Interviewer: What is the target?

Designer: A WapI family immunity protein from Leptolyngbya sp. PL-A3, possibly just one domain of it. Its site combines the aromatic residues W29, W33 and Y52 with loops carrying M81, E82, R83, A107 and G108, and the chain's end, D145 and I146.

Interviewer: The target sequence is MASFRISGDDSEYLSVKVAGRSHAAQDYWDGNWLNADIEIDAGAFRGRYGAYLRAEELLSFRDAITRLYSFDSKEARFETMERQLSINIAGDSLGHFTAKCEAVDQAGIGNRLSFSLSFDQTEIPAMLKGLDAIVREYPVIGKPDI

The starting design, an 87-residue minibinder, is VLRDGDLVREASVRTEAEAEEALAIAADLGLPIVGEPVREPSGRIVIAVPDGAHTRSNLARIRVYVKAAFPDAEFDNSAYRRYRRRQ

Folding the sequences together gives this model.
């Protein structure tokens, strides 16, 4: 199962595991929805919930983290279309990073949890390896017809 | 037919021009609208649609098209509400 993980200090983490495509259709609009299992362990708070992600959003996040790792940008942002998961990773240009995260267990009507993970640059290669695996297994299907 | 307590999906934008574009796209997709657009105290204009099998994808498509026409649009389709029939 393709997944990525943001591991923070004190054994805290955010894990995103992609279970599969939500639809059998092979078009851009239905075919790029993914079912994901989100797992959080942040201090006194831990939980798991299902979320809908877009394949193109994961591709963009992989590219943003690549730029963050090479110091071509100061932050990398991920936000699911229905805002069930939001991640903003900011770096201090000295190899220290903070991920500010927000999780919503049911789109629109669920409970909201805000938390932070702190880590250093040695954690980024594993994140990129996980995101690369997701993008390879779930490539973006088609193009938006604009 | 919607009943009291059914879930509806909400999409919102900031401007009348953005809302008109979203409505035009919804019409092209055959996506029914619940009532008329509502301006909230925040200034956002809210368009409500019934929740159904392809609604998530239709809203994603509207989002992409609205942002293509209005690159600075703040399209928000993360909201649900309970339907209440008006008297």
């Amino acid at each position: 199962m393709a997944s990525f993980r943001i591991s923070g200090d004190d054994s805290e983490y955010l894990s995103v595991k992609v279970a599969g495509r939500s639809h059998a259709a092979q078009d851009y609009w239905d075919g790029n929805w993914l079912n994901a299992d989100i797992e959080i362990d942040a201090g006194a708070f831990r939980g798991r919930y299902g979320a809908y992600l877009r394949a193109e959003e994961l591709l963009s996040f992989r590219d943003a983290i690549t730029r963050l790792y090479s110091f071509d940008s100061k932050e990398a942002r991920f936000e699911t279309m229905e805002r069930q998961l939001s991640i903003n990773i900011a770096g201090d240009s000295l190899g220290h990073f903070t991920a500010k995260c927000e999780a919503v267990d049911q789109a629109g009507i669920g409970n909201r949890l805000s938390f932070s993970l702190s880590f250093d640059q040695t954690e980024i290669p594993a994140m990129l390896k996980g995101l690369d695996a997701i993008v390879r297994e779930y490539p973006v299907i088609g193009k938006p017809d604009i | 037919v919607l009943r009291d307590g059914d879930l509806v999906r909400e999409a919102s934008v900031r401007t009348e021009a953005e809302a008109e574009e979203a409505l035009a796209i919804a019409a092209d997709l055959g996506l029914p609208i619940v009532g008329e657009p509502v301006r909230e105290p925040s200034g956002r204009i809210v368009i409500a649609v019934p929740d159904g099998a392809h609604t998530r994808s239709n809203l994603a498509r509207i989002r992409v098209y609205v942002k293509a026409a209005f690159p600075d649009a703040e399209f928000d389709n993360s909201a649900y509400r309970r339907y209440r029939r008006r008297q």

How do the two meet?

Designer: Mainly through the binder's second helix and fourth strand. All structures and binding effects here are predictions, not measurements.

Interviewer: What do R56->I, S57->E and A60->F do to that helix?

Designer: They bring a large predicted loss, with no reliable bound structure. Originally, binder R56 lies against target W33 and Y52 and forms a salt bridge with E82, while binder S57 hydrogen-bonds to W29, D30 and W33. Isoleucine cannot keep the bridge, glutamate may repel target D30, and phenylalanine may crowd target M81.

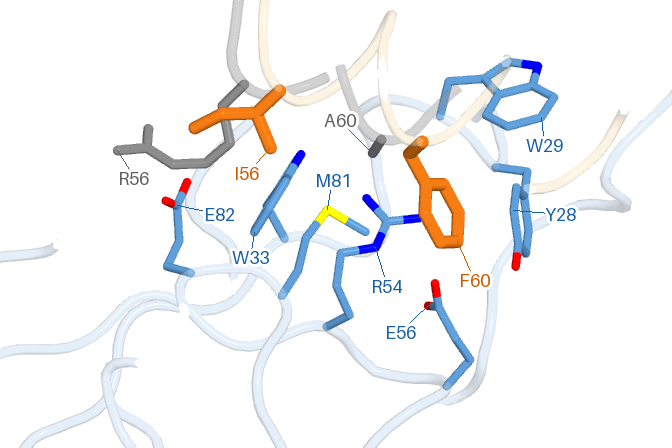
Binder A60->F and R56->I near target W33, M81 and E82, with old side chains gray, new ones orange and target residues blue. The close-ups each come from a single predicted structure, whose polar contacts are dashed; the description keeps to bonds found in a majority of the models.

Interviewer: And S57->N, N77->S, A79->F and Y80->H?

Designer: Predicted binding is much weaker, and the binder's placement is uncertain. Asparagine may not fit serine's hydrogen-bonding niche, and histidine offers less surface than binder Y80, which rests on target A107. Binder N77 and A79 make only marginal contact to begin with.

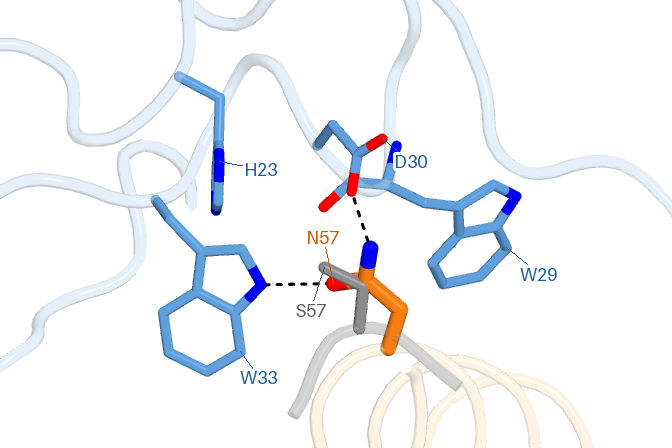
Binder S57->N beside target W29, D30 and W33.

Interviewer: What about I62->L, R63->Q, N77->V and Y83->F?

Designer: This mutant comes out ahead in the prediction and becomes the current lead. Binder V77 settles against target M81, which asparagine only grazes, while Q63 loosens its contact there. Binder Y80 gains a hydrogen bond to target E82 and contact with G108. Positions 62 and 83 make no lasting contact. Nonpolar valine plausibly suits methionine, but no substitution is isolated.

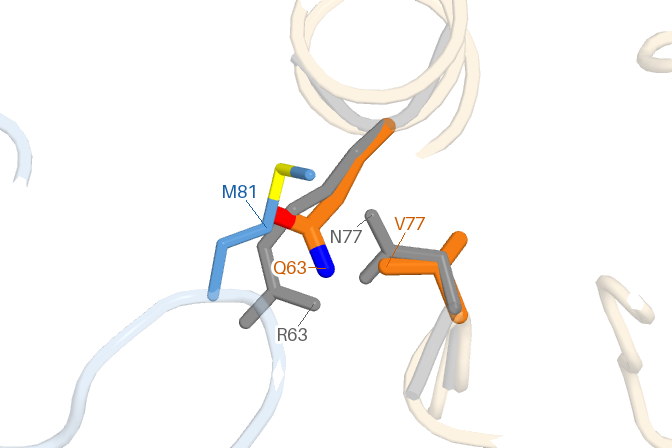
Binder N77->V and R63->Q around target M81.

Interviewer: How does the current lead take R56->V, A60->W, R61->I and Y65->H?

Designer: With a large predicted loss, and no dependable docking. Valine gives up the bridge to target E82, and tryptophan puts bulk where alanine meets M81. Binder R61 and Y65 both lean on target W29 in the current lead, so several supports change together.

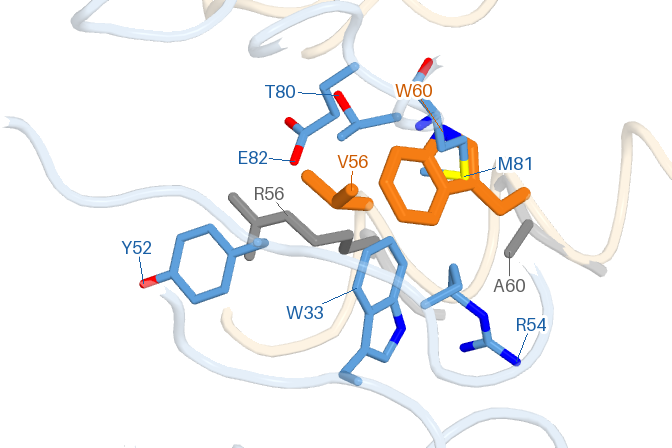
Binder R56->V and A60->W, laid onto the earlier design's pose, near target W33, Y52, M81 and E82.

Interviewer: What happens with S78->D and Y80->D, in the fourth strand and third helix?

Designer: The mutant is predicted to bind worse. Binder S78 contacts target E82 and R83 and makes a backbone hydrogen bond with G108, whereas D78 only brushes R83. D80 loses tyrosine's hydrogen bond to target E82 and its packing against A107 and G108. Added negative charge near E82 may contribute.

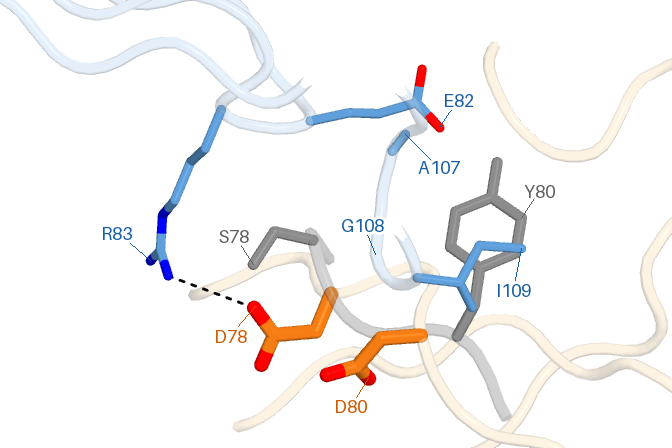
Binder S78->D and Y80->D near target E82, R83, A107 and G108.

Interviewer: And the fairly conservative R56->K, S57->N and V77->I?

Designer: They fall far behind in the prediction, leaving no trustworthy complex. Lysine keeps the charge but lacks arginine's flat guanidinium group, which suits aromatic neighbours like target W33 and Y52. Shape may matter, although the larger residues at binder 57 and 77 could equally be responsible.

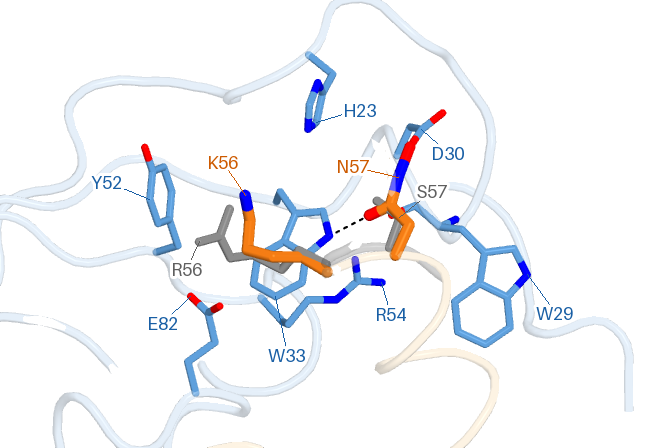
Binder S57->N and R56->K near target W29, D30, W33, Y52 and E82.

Interviewer: What comes of R9->M in the first strand, with A60->G, R61->E and V64->G?

Designer: A large predicted loss, without a settled binding mode. Methionine cannot keep binder R9's salt bridge to target E82. The glycines remove side chains that meet target M81, W29 and I146, and may destabilize the helix. E61 could also repel target D145.

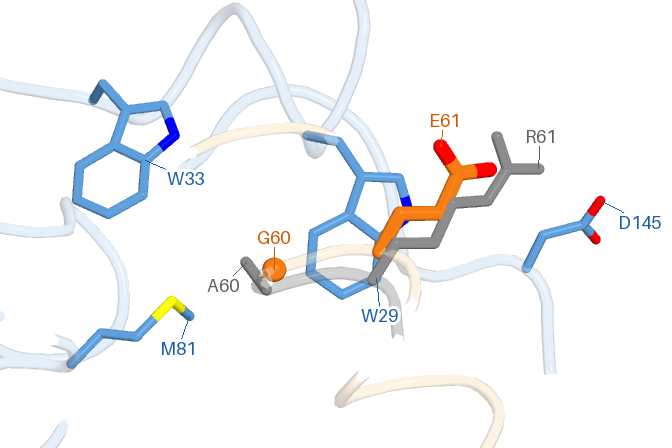
Binder A60->G and R61->E near target W29, M81 and D145.

Interviewer: How about R56->H with S78->I?

Designer: Predicted binding is weaker. Binder H56 still meets target W33 and finds a hydrogen bond to H23, but loses Y52 and E82. I78 gives up the backbone bond to target G108, and binder Y80 loses its bond to E82. The new contacts apparently don't compensate.

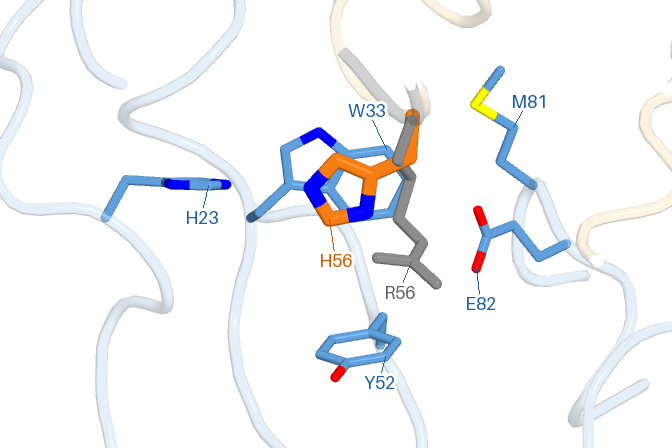
Binder R56->H among target H23, W33, Y52 and E82.

Interviewer: And L7->I, R61->L, V64->L and Y80->F?

Designer: That mutant is predicted to bind much worse, and its position is unresolved. Phenylalanine lacks the hydroxyl binder Y80 can offer target E82. The leucines reshape the surface facing target W29, where hydrophobicity alone may not be enough. Binder L7 has only slight contact with target I109 to lose.

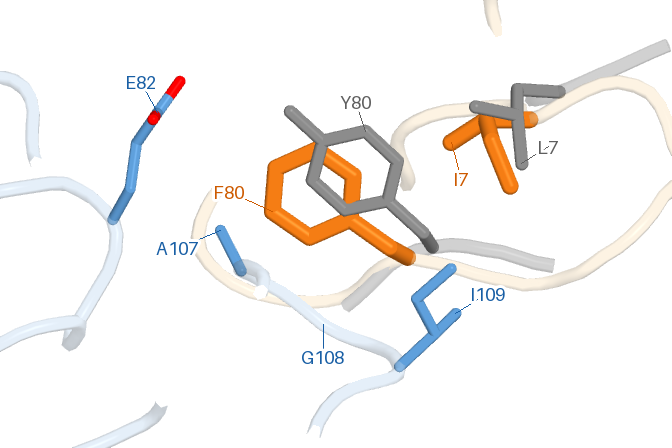
Binder Y80->F and L7->I near target E82, A107, G108 and I109.

Interviewer: What about A53->Y, in a loop, with L59->I and Y65->F?

Designer: Another large predicted loss, with no credible bound arrangement. Binder A53 and L59 sit at the fringes of target H23 and M81, where extra bulk or branching could disturb the fit. Phenylalanine also lacks the hydroxyl with which binder Y65 can hydrogen-bond to target D145's backbone.

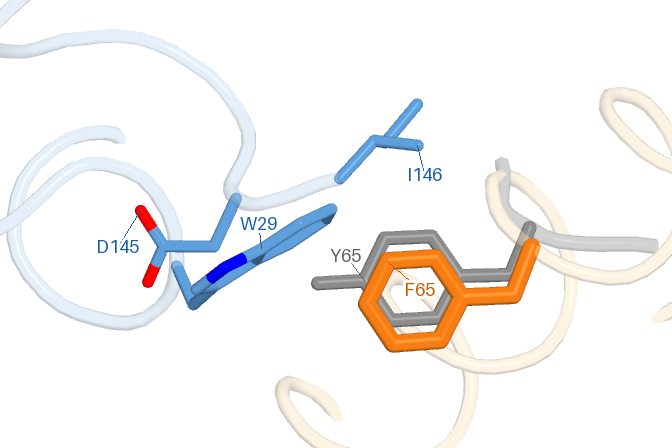
Binder Y65->F near target W29, D145 and I146.

Interviewer: And Y65->F paired with S57->G?

Designer: Predicted binding is essentially unchanged, so the current lead stays. Binder F65 keeps only target I146, and G57 loses serine's hydrogen bonds. Meanwhile, binder H54 gains a hydrogen bond to target D30, and R56 a backbone one to W33, perhaps compensating. So neither hydroxyl is indispensable, and Y65->F alone seems unlikely to explain the previous loss.

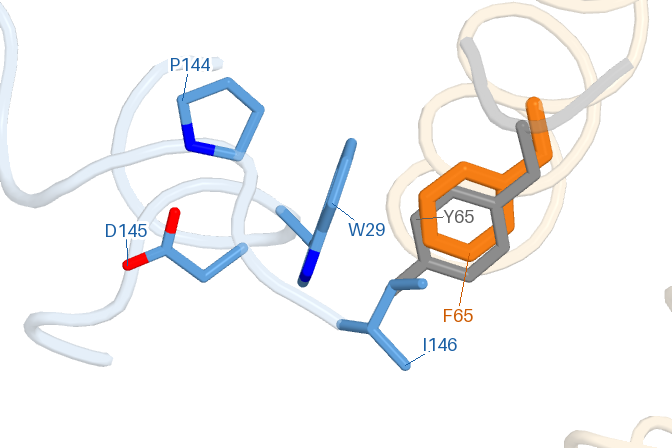
Binder Y65->F beside target W29, P144, D145 and I146.

Interviewer: What do A60->D and Y80->P do?

Designer: They come out behind in the prediction. Binder D60 contacts target W29 instead of M81, while P80 keeps A107 but loses E82 and G108. Binder R56 also stops packing against target Y52 and E82. A charge beside methionine may be shifting the helix, though proline could contribute.

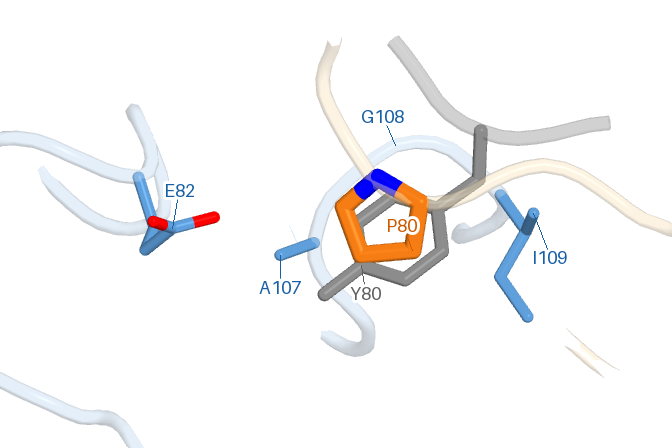
Binder Y80->P near target E82, A107 and G108.

Interviewer: How do R61->M, V64->I and D76->E fare?

Designer: Predicted binding is far weaker, with no reliable placement. Binder V64 fits against target W29 and I146, and isoleucine might overfill that space. Methionine removes a charge beside target W29, and glutamate lengthens the side chain bridging to target R83. Their effects cannot be separated.

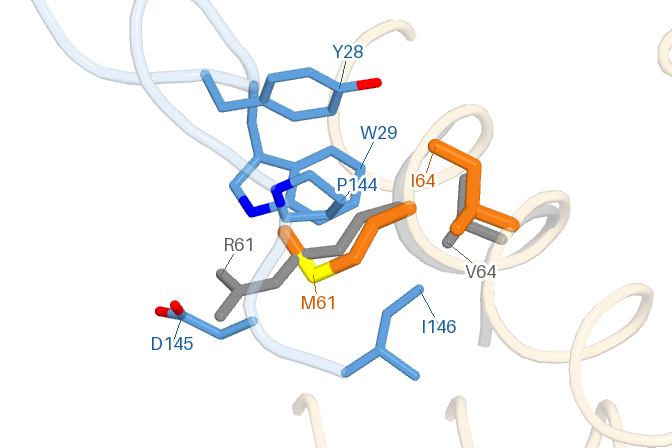
Binder V64->I and R61->M near target W29, D145 and I146.

Interviewer: And G52->K in a loop, with A69->R in the second helix?

Designer: A predicted gain, and both carry forward into the current lead. Neither position has a steady target contact before or after, so contacts don't explain it. Added positive charge might complement the site's acidic residues at a distance, but that is speculation.

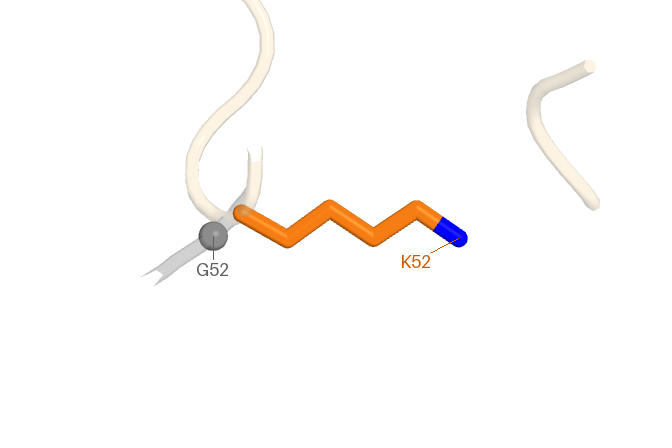
Binder G52->K, with the old binder laid onto the new pose and no target residue close enough to draw.

Interviewer: What about A11->I, N58->E and S78->V?

Designer: This mutant is predicted to bind better and becomes the current lead. Binder 11 and 58 stay off the interface, and V78 only skims target G108, as S78 does by this stage. Elsewhere, binder R9 gains a hydrogen bond to target M81's backbone, and V77 meets R83. Isoleucine and valine favor strands, so the benefit may be indirect, though the earlier I78 mutant shows branching is no guarantee.

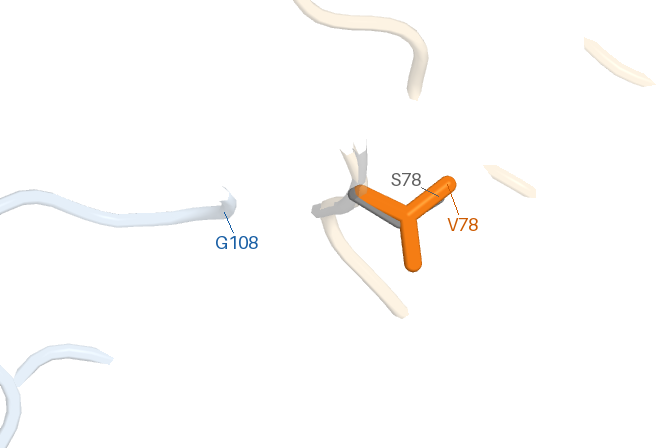
Binder S78->V beside target G108.

Interviewer: What follows from R9->L, R56->D, Y65->H and A79->G?

Designer: A large predicted loss. Binder L9 loses both target M81 and E82. D56 keeps target W33 and hydrogen-bonds to H23, but leaves Y52 and E82 and sits near the like-charged D30. H65 retains target I146 but loses D145, while position 79 stays peripheral. Removing both arginines from this acidic area is a likely cause.

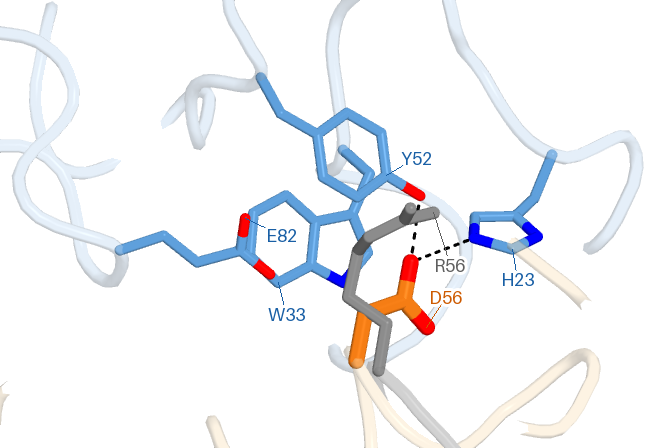
Binder R56->D among target H23, W33, Y52 and E82.

Interviewer: And R9->W, A60->K, V77->I and V78->G?

Designer: Predicted binding is weaker. Binder W9 lies against target M81 and E82 but loses arginine's polar bonds. K60 keeps target M81, reaches W29 and forms a salt bridge with target E56, yet approaches the positive R54. I77 trades target R83 and A107 for E82 and G108, and G78 remains marginal. Lost charge pairing and new repulsion may outweigh the additions.

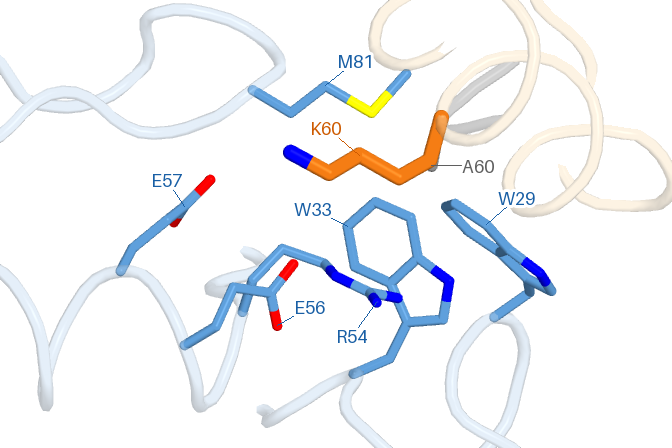
Binder A60->K near target W29, R54, E56 and M81.

Interviewer: What about K52->T, R56->E, A60->R and V64->Y?

Designer: They come out far behind in the prediction. Binder E56 hydrogen-bonds to target H23 and Y52 but loses W33 and E82, and R60 brings its charge close to target R54. Y64 keeps target W29 but swaps I146 for Y28 and P144, while T52 stays clear. Binder S57 and Y65 lose hydrogen bonds too, suggesting the helix is displaced.

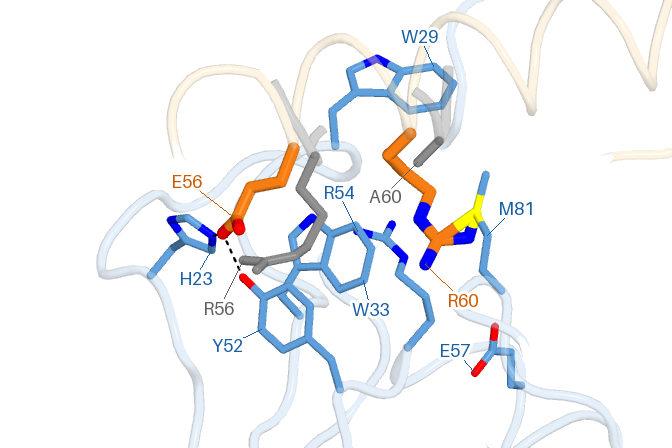
Binder A60->R and R56->E near target H23, W33, Y52, R54 and M81.

Interviewer: Which design is best overall?

Designer: The one combining A11->I, G52->K, N58->E, I62->L, R63->Q, A69->R, N77->V, S78->V and Y83->F. Its predicted binding is much stronger than the start's, with a confidently modelled interface.

Its sequence is VLRDGDLVREISVRTEAEAEEALAIAADLGLPIVGEPVREPSGRIVIAVPDKAHTRSELARLQVYVKARFPDAEFDVVAYRRFRRRQ

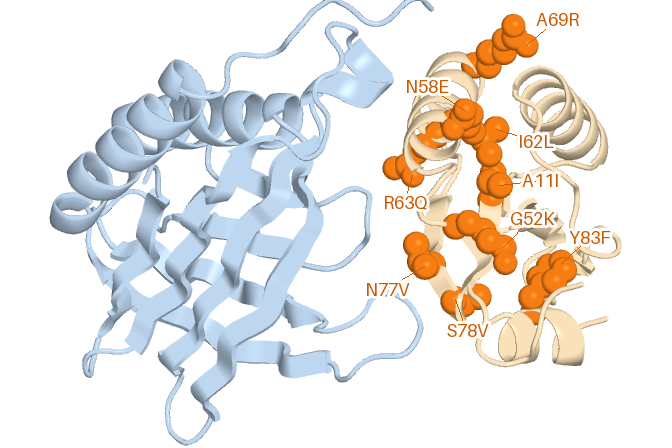
The final complex, with the target pale blue, the binder pale orange and side chains that differ from the start as orange spheres.

Interviewer: So what does this target want from a binder?

Designer: The predictions favor arginine at binder 56, against target W33, Y52 and E82, and at binder 9, bridging to E82. They favor small residues at binder 57, beside target W29 and D30, and at 60, against M81. Binder R61 and V64 cover target W29, with R61 also pairing with D145. An aromatic at binder 65 meets target I146, with tyrosine adding hydrogen bonds to D145. On the strand, binder D76 pairs with target R83, and V77 rests against R83 and A107.

They disfavor acids at binder 56, anything larger than serine at 57, and bulk or charge at 60. Mutants replacing R61, V64 or Y80 also lose in the predictions, though Y80 is not among the final contacts. Since substitutions always come in groups, these preferences are inferences. The predicted gains come from keeping the central side chains and adjusting their surroundings.